A tyrosine on a helix of ribosomal protein S1 from Bacillales stood at the centre of this binding site, with leucines further along the helix and a proline and a cysteine in nearby loops. Facing it was a 69-residue minibinder. Every effect on binding described here, like every structure, was predicted by computation rather than measured.

Target sequence: MEENVIISALKRSLNEGVMVSVYSSYIEPEKCSVGYIDFITSEHFIMKHVAPDGNYDGYIVRRIEDVFRVDINGEYEKNLELLYNLQKQQHQAFVKNNKTKDLFEETLIFAQKNNLVVTICIDETENQDDIVGFVKNISVQGVTISRVSLNGLVDGETSIFIGHMIRMDCDTADEKKYKLLFSHKKN

Starting binder: LSENAESVEDLMEAVDRFLEEDADPEEMLEFVREKAEEIRENSHEPMLDNYVGLAEGLIRVHAKERAEQ

The binder initially leaned on its third helix. Its M47, N50, Y51 and L54 surrounded the target's Y76, and its V61 rested against target L83 and Q87. From the preceding loop, binder H44 and P46 met target E30. Each mutant was compared with the reference, meaning the best design so far, and all replacements were in the binder.

## Mutant 1: position 51

For Y to L at position 51, the predicted binding verdict was neutral, and the reference stayed. Leucine lay against target Y76 as the tyrosine had, although binder M47 lost touch with target C32. The aromatic ring seemed dispensable.

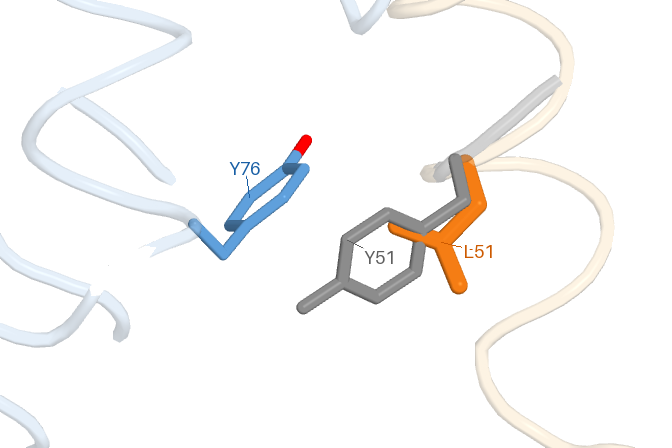
Y to L at position 51 beside Y76, with the old side chain gray, the new one orange and the target's residues blue. Only one of the repeated predictions is pictured each time, with dashes for its possible hydrogen bonds; the text follows the consensus of the predictions, so the two can differ.

## Mutant 2: position 50

According to the model, N to S at position 50 probably impaired recognition severely. The asparagine had both touched target Y76 and hydrogen-bonded to it, whereas the mutant could not be placed reliably. Serine may have been too short to do the same job.

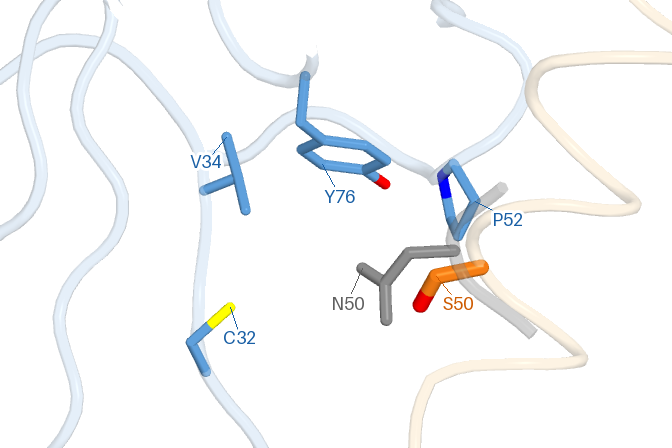
N to S at position 50, near target C32, P52 and Y76.

## Mutant 3: position 47

With M to G at position 47, the modelled binder appeared to fall far short of the reference. Methionine had covered target C32 and Y76, and no convincing complex emerged with glycine. Removing the side chain presumably emptied that hydrophobic contact and may have loosened the helix.

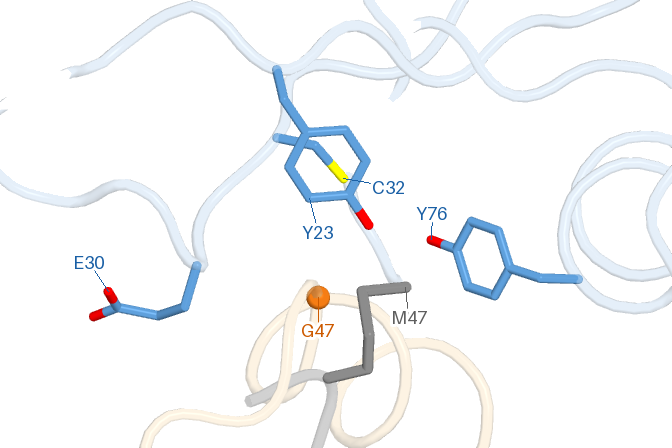
M to G at position 47, with target Y23, E30, C32 and Y76.

## Mutant 4: position 50

In brief, N to D at position 50 seemed to hurt predicted binding badly. The binder's placement became uncertain. Aspartate has nearly the shape of asparagine, so its charge or its lack of a hydrogen-bond donor was the likely difficulty beside target Y76.

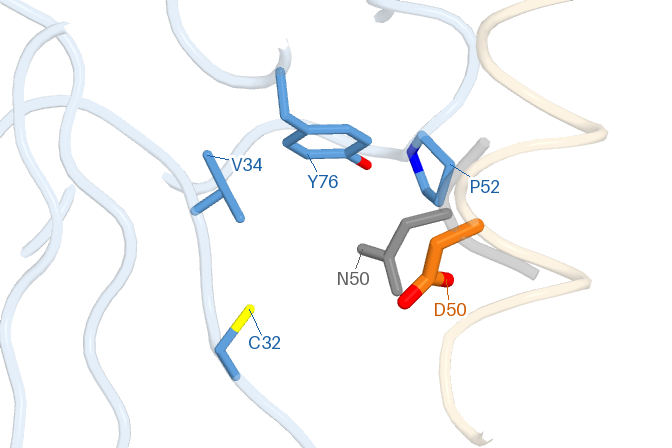
N to D at position 50, near target C32, P52 and Y76.

## Mutant 5: positions 47, 50 and 51

For M to F at position 47, N to E at position 50 and Y to A at position 51, the computed verdict was strongly unfavorable. All three original residues had touched target Y76, and no dependable arrangement replaced theirs. The damage could not be assigned to any one replacement.

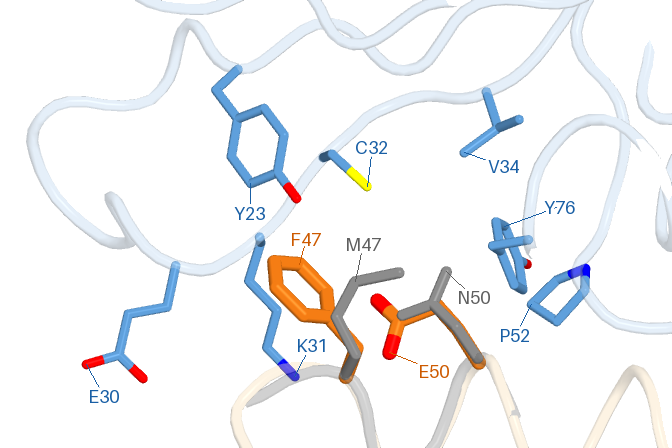
N to E at position 50 and M to F at position 47, laid onto the reference pose near target E30, C32, P52 and Y76.

## Mutant 6: position 57

The model suggested that G to W at position 57 greatly weakened recognition. Glycine had only grazed target D53 and L83, and with tryptophan the binder found no clear seat. There was probably too little room for so large a ring.

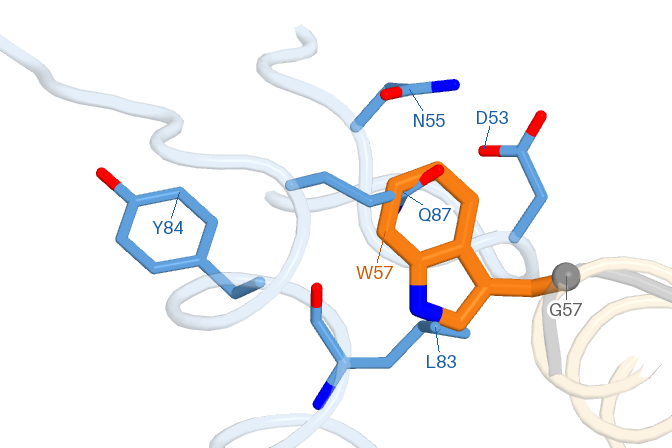
G to W at position 57, laid onto the reference pose near target D53, L83 and Q87.

## Mutant 7: position 51

Carrying Y to P at position 51, the binder was predicted to underperform the reference by a wide margin. The contact with target Y76 gave way to an ill-defined complex. Since leucine had been tolerated, the likely cause was proline's distortion of the helical backbone.

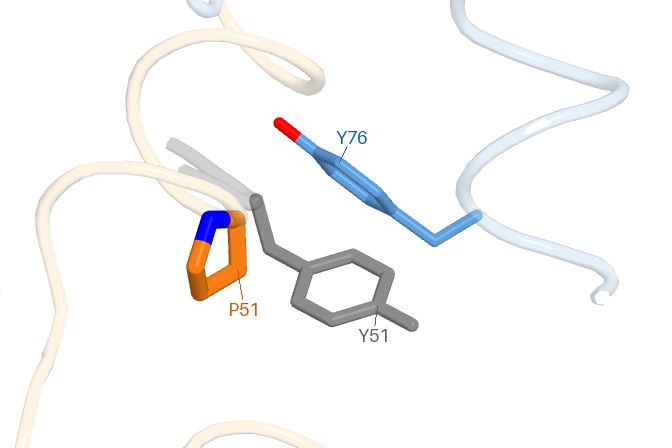
Y to P at position 51, beside target Y76.

## Mutant 8: positions 50, 51 and 53

Together, N to E at position 50, Y to L at position 51 and G to W at position 53 seemed very harmful to predicted binding. The first two positions had contacted target Y76, while the glycine had brushed target P52 and D53. The mutant had no trustworthy placement. Leucine alone had been neutral, so suspicion fell on the new charge, the bulky ring or both.

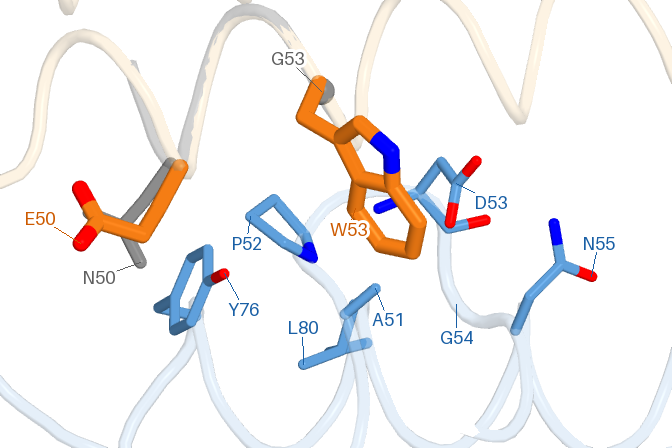
N to E at position 50 and G to W at position 53, laid onto the reference pose near target P52, D53 and Y76.

## Mutant 9: positions 47, 50 and 54

On M to L at position 47, N to L at position 50 and L to V at position 54, the predicted verdict was heavily unfavorable. All three had touched target Y76, with binder L54 also reaching target N79, L80 and L83. No reliable complex remained, suggesting that hydrophobic character alone was insufficient here.

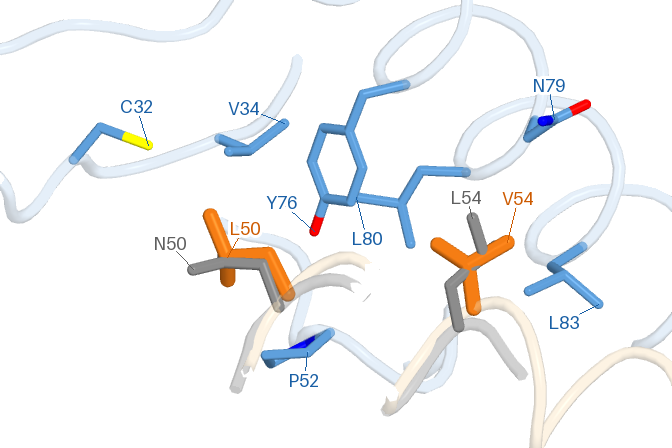
L to V at position 54 and N to L at position 50, with target P52, Y76, N79 and L80.

## Mutant 10: position 50

By the model's account, N to G at position 50 probably damaged recognition severely. Glycine offered target Y76 no side chain, and the binder's position was again unresolved. Alongside serine and aspartate, this pointed to a need for asparagine's neutral amide.

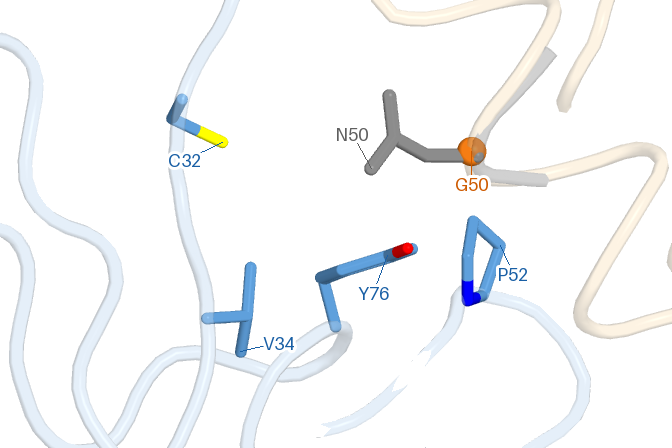
N to G at position 50, near target C32, P52 and Y76.

## Mutant 11: position 54

With L to T at position 54, the binder was predicted to outbind the reference, and it became the new one. Threonine kept leucine's backbone hydrogen bond to target P52 and its contacts with N79 and L80, but no longer reached L83. It added hydrogen bonds to the target's P52 backbone and Y76, so this seemingly greasy spot probably rewarded a small polar group.

Elsewhere, binder N50 lost its hydrogen bond to target Y76 and settled against P52. Binder M12 and L58 picked up target N79 and L82, respectively.

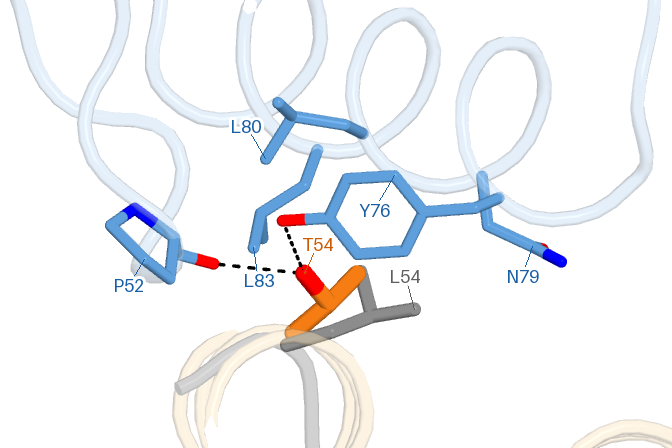
L to T at position 54, among target P52, Y76, N79, L80 and L83.

## Mutant 12: position 52

The replacement V to A at position 52 seemed neutral for predicted binding and was not kept. Neither side chain contacted the target consistently, and a new contact between binder M12 and target E75 brought no evident benefit.

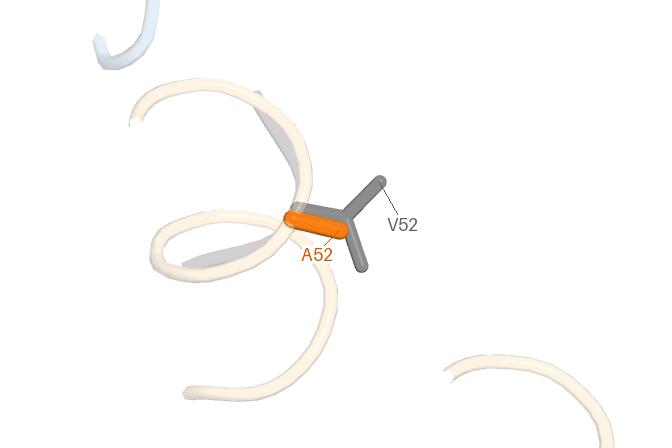
V to A at position 52, with no target residue close enough to draw.

## Mutant 13: positions 9, 13 and 16

For E to Y at position 9, E to R at position 13 and D to S at position 16, the computed verdict was favorable, and all three were carried forward. On the binder's first helix, E13 had held a negative charge near target E75, and arginine turned that into a salt bridge. Positions 9 and 16 still only skimmed target E75 and N79, respectively. The charge reversal was a plausible explanation, though it was not tested alone.

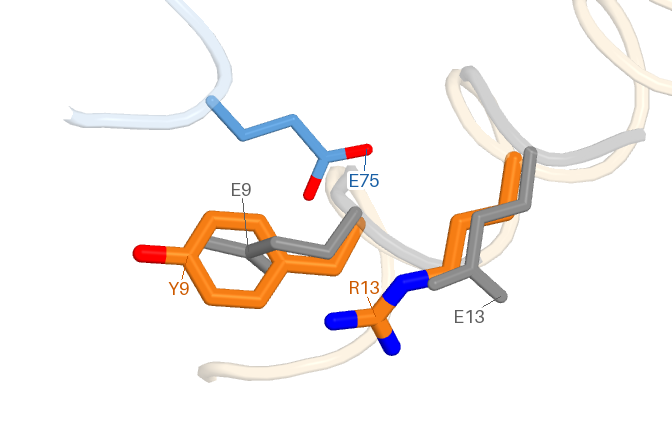
E to R at position 13 and E to Y at position 9, beside target E75.

## Mutant 14: position 9

Per the model, Y to E at position 9 probably enhanced recognition, and this reversion became the reference. Both residues made only glancing contact with target E75, so the contacts did not explain the gain. The tyrosine had evidently not been needed for the previous improvement.

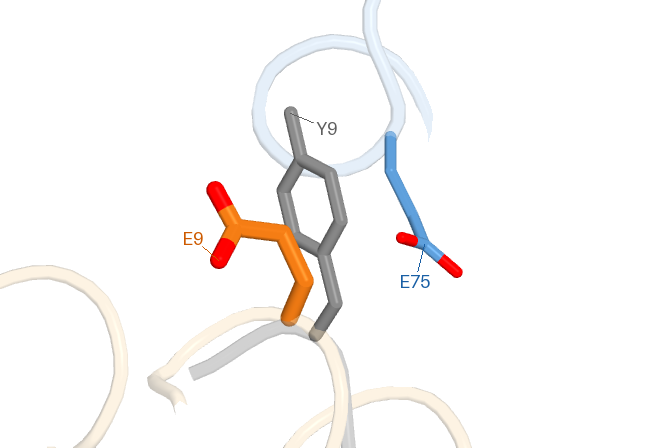
Y to E at position 9, beside target E75.

## Mutant 15: positions 4, 13 and 54

With N to D at position 4, R to E at position 13 and T to M at position 54, modelled binding fell far below the reference. Position 4 stayed out of the interface, while position 13 lost its salt bridge to target E75. Methionine preserved the packing and the backbone bond at position 54, but not threonine's extra hydrogen bonds to target P52 and Y76.

Binder N50 regained its bond to target Y76, but binder M12 and L58 left target N79, and M47 left target C32. Losing the salt bridge, the hydroxyl or both could have accounted for the drop.

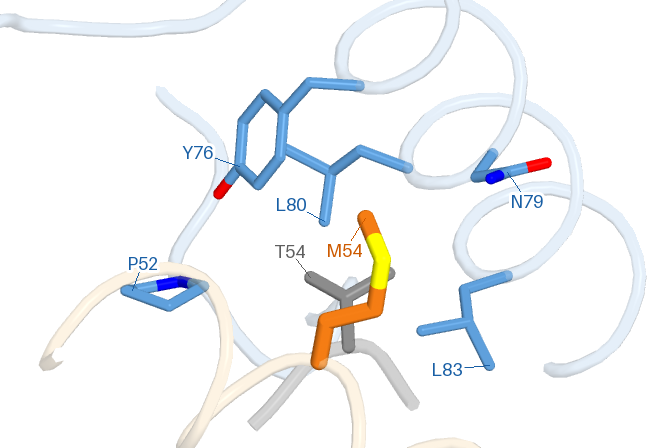
T to M at position 54, among target P52, Y76, N79, L80 and L83.

## Mutant 16: position 46

In short, P to K at position 46 seemed to hurt predicted binding greatly. Both residues lay against target E30, and lysine formed no salt bridge despite its complementary charge. The contacts left the loss unexplained, though proline's rigidity may have organized the loop entering the third helix.

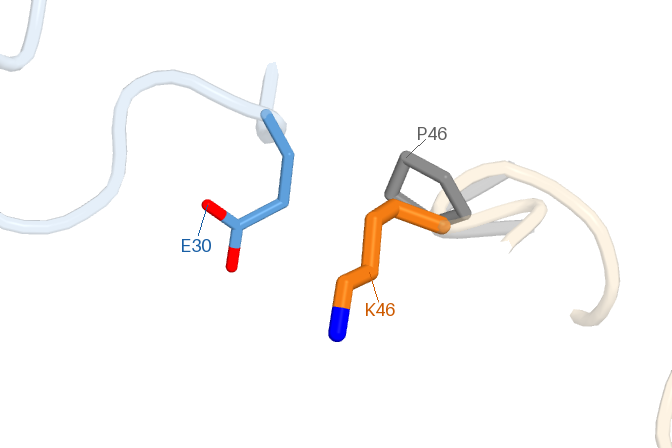
P to K at position 46, beside target E30.

## Mutant 17: position 12

For M to V at position 12, the predicted verdict was sharply unfavorable. Methionine had rested on target N79, whereas valine touched E75 and Y76 and made a backbone hydrogen bond to N79. Binder S16 also bonded to target N79. However, binder R13 lost its salt bridge, and binder M47 and N50 came off target Y76, suggesting that the new contacts displaced more valuable ones.

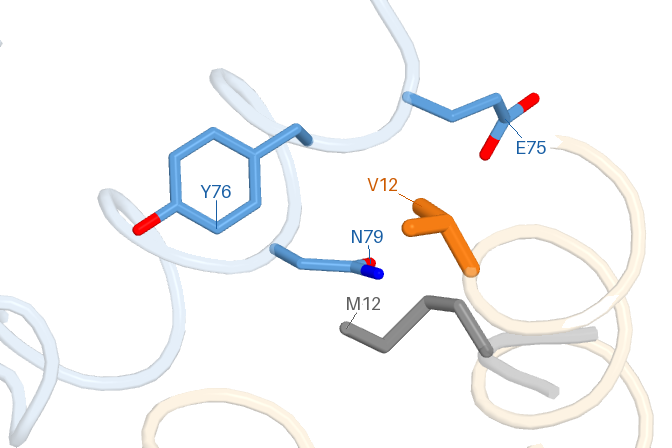
M to V at position 12, with target E75, Y76 and N79.

## Mutant 18: position 16

In the model, S to Q at position 16 probably left recognition intact, and the reference stood. Glutamine hydrogen-bonded to target N79, which serine had scarcely reached. The cost of ordering and desolvating a flexible side chain may have cancelled the benefit.

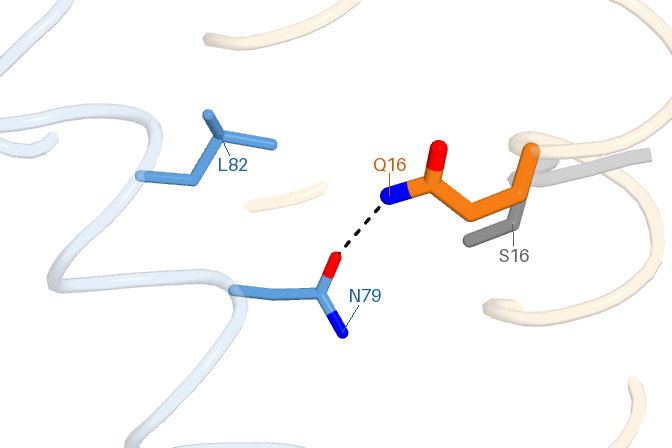
S to Q at position 16, near target N79 and L82.

## What the predictions favored

The best design was mutant 14, whose predicted binding far surpassed that of the starting binder. It carried E to R at position 13, D to S at position 16 and L to T at position 54, and its interface was modelled with confidence.

Final binder: LSENAESVEDLMRAVSRFLEEDADPEEMLEFVREKAEEIRENSHEPMLDNYVGTAEGLIRVHAKERAEQ

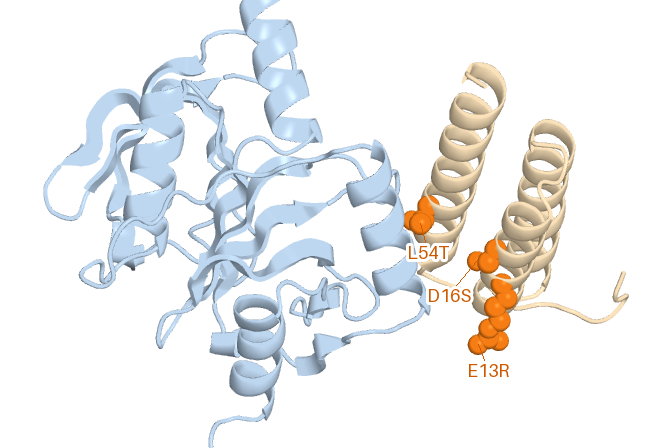
The final complex, with the target pale blue, the binder pale orange and the side chains that differ from the start as orange spheres.

The predictions favored a third helix fitted closely around target Y76. That meant methionine at binder position 47, asparagine at 50, tyrosine or leucine at 51, and threonine at 54 to hydrogen-bond with both the target's tyrosine and its P52 backbone. Binder L58 and V61 covered the target's leucines and binder H44 bonded to target E30, although none of these was varied. Around that core, the preferred design had proline at 46, methionine at 12 and a positive residue at 13 facing target E75, with serine or glutamine equally acceptable at 16.

The predictions disfavored shortening or charging position 50, stripping the side chain from 47, and placing proline at 51, lysine at 46 or valine at 12. They also argued against a bulky ring in place of the glycine at 57 and, less certainly, at 53.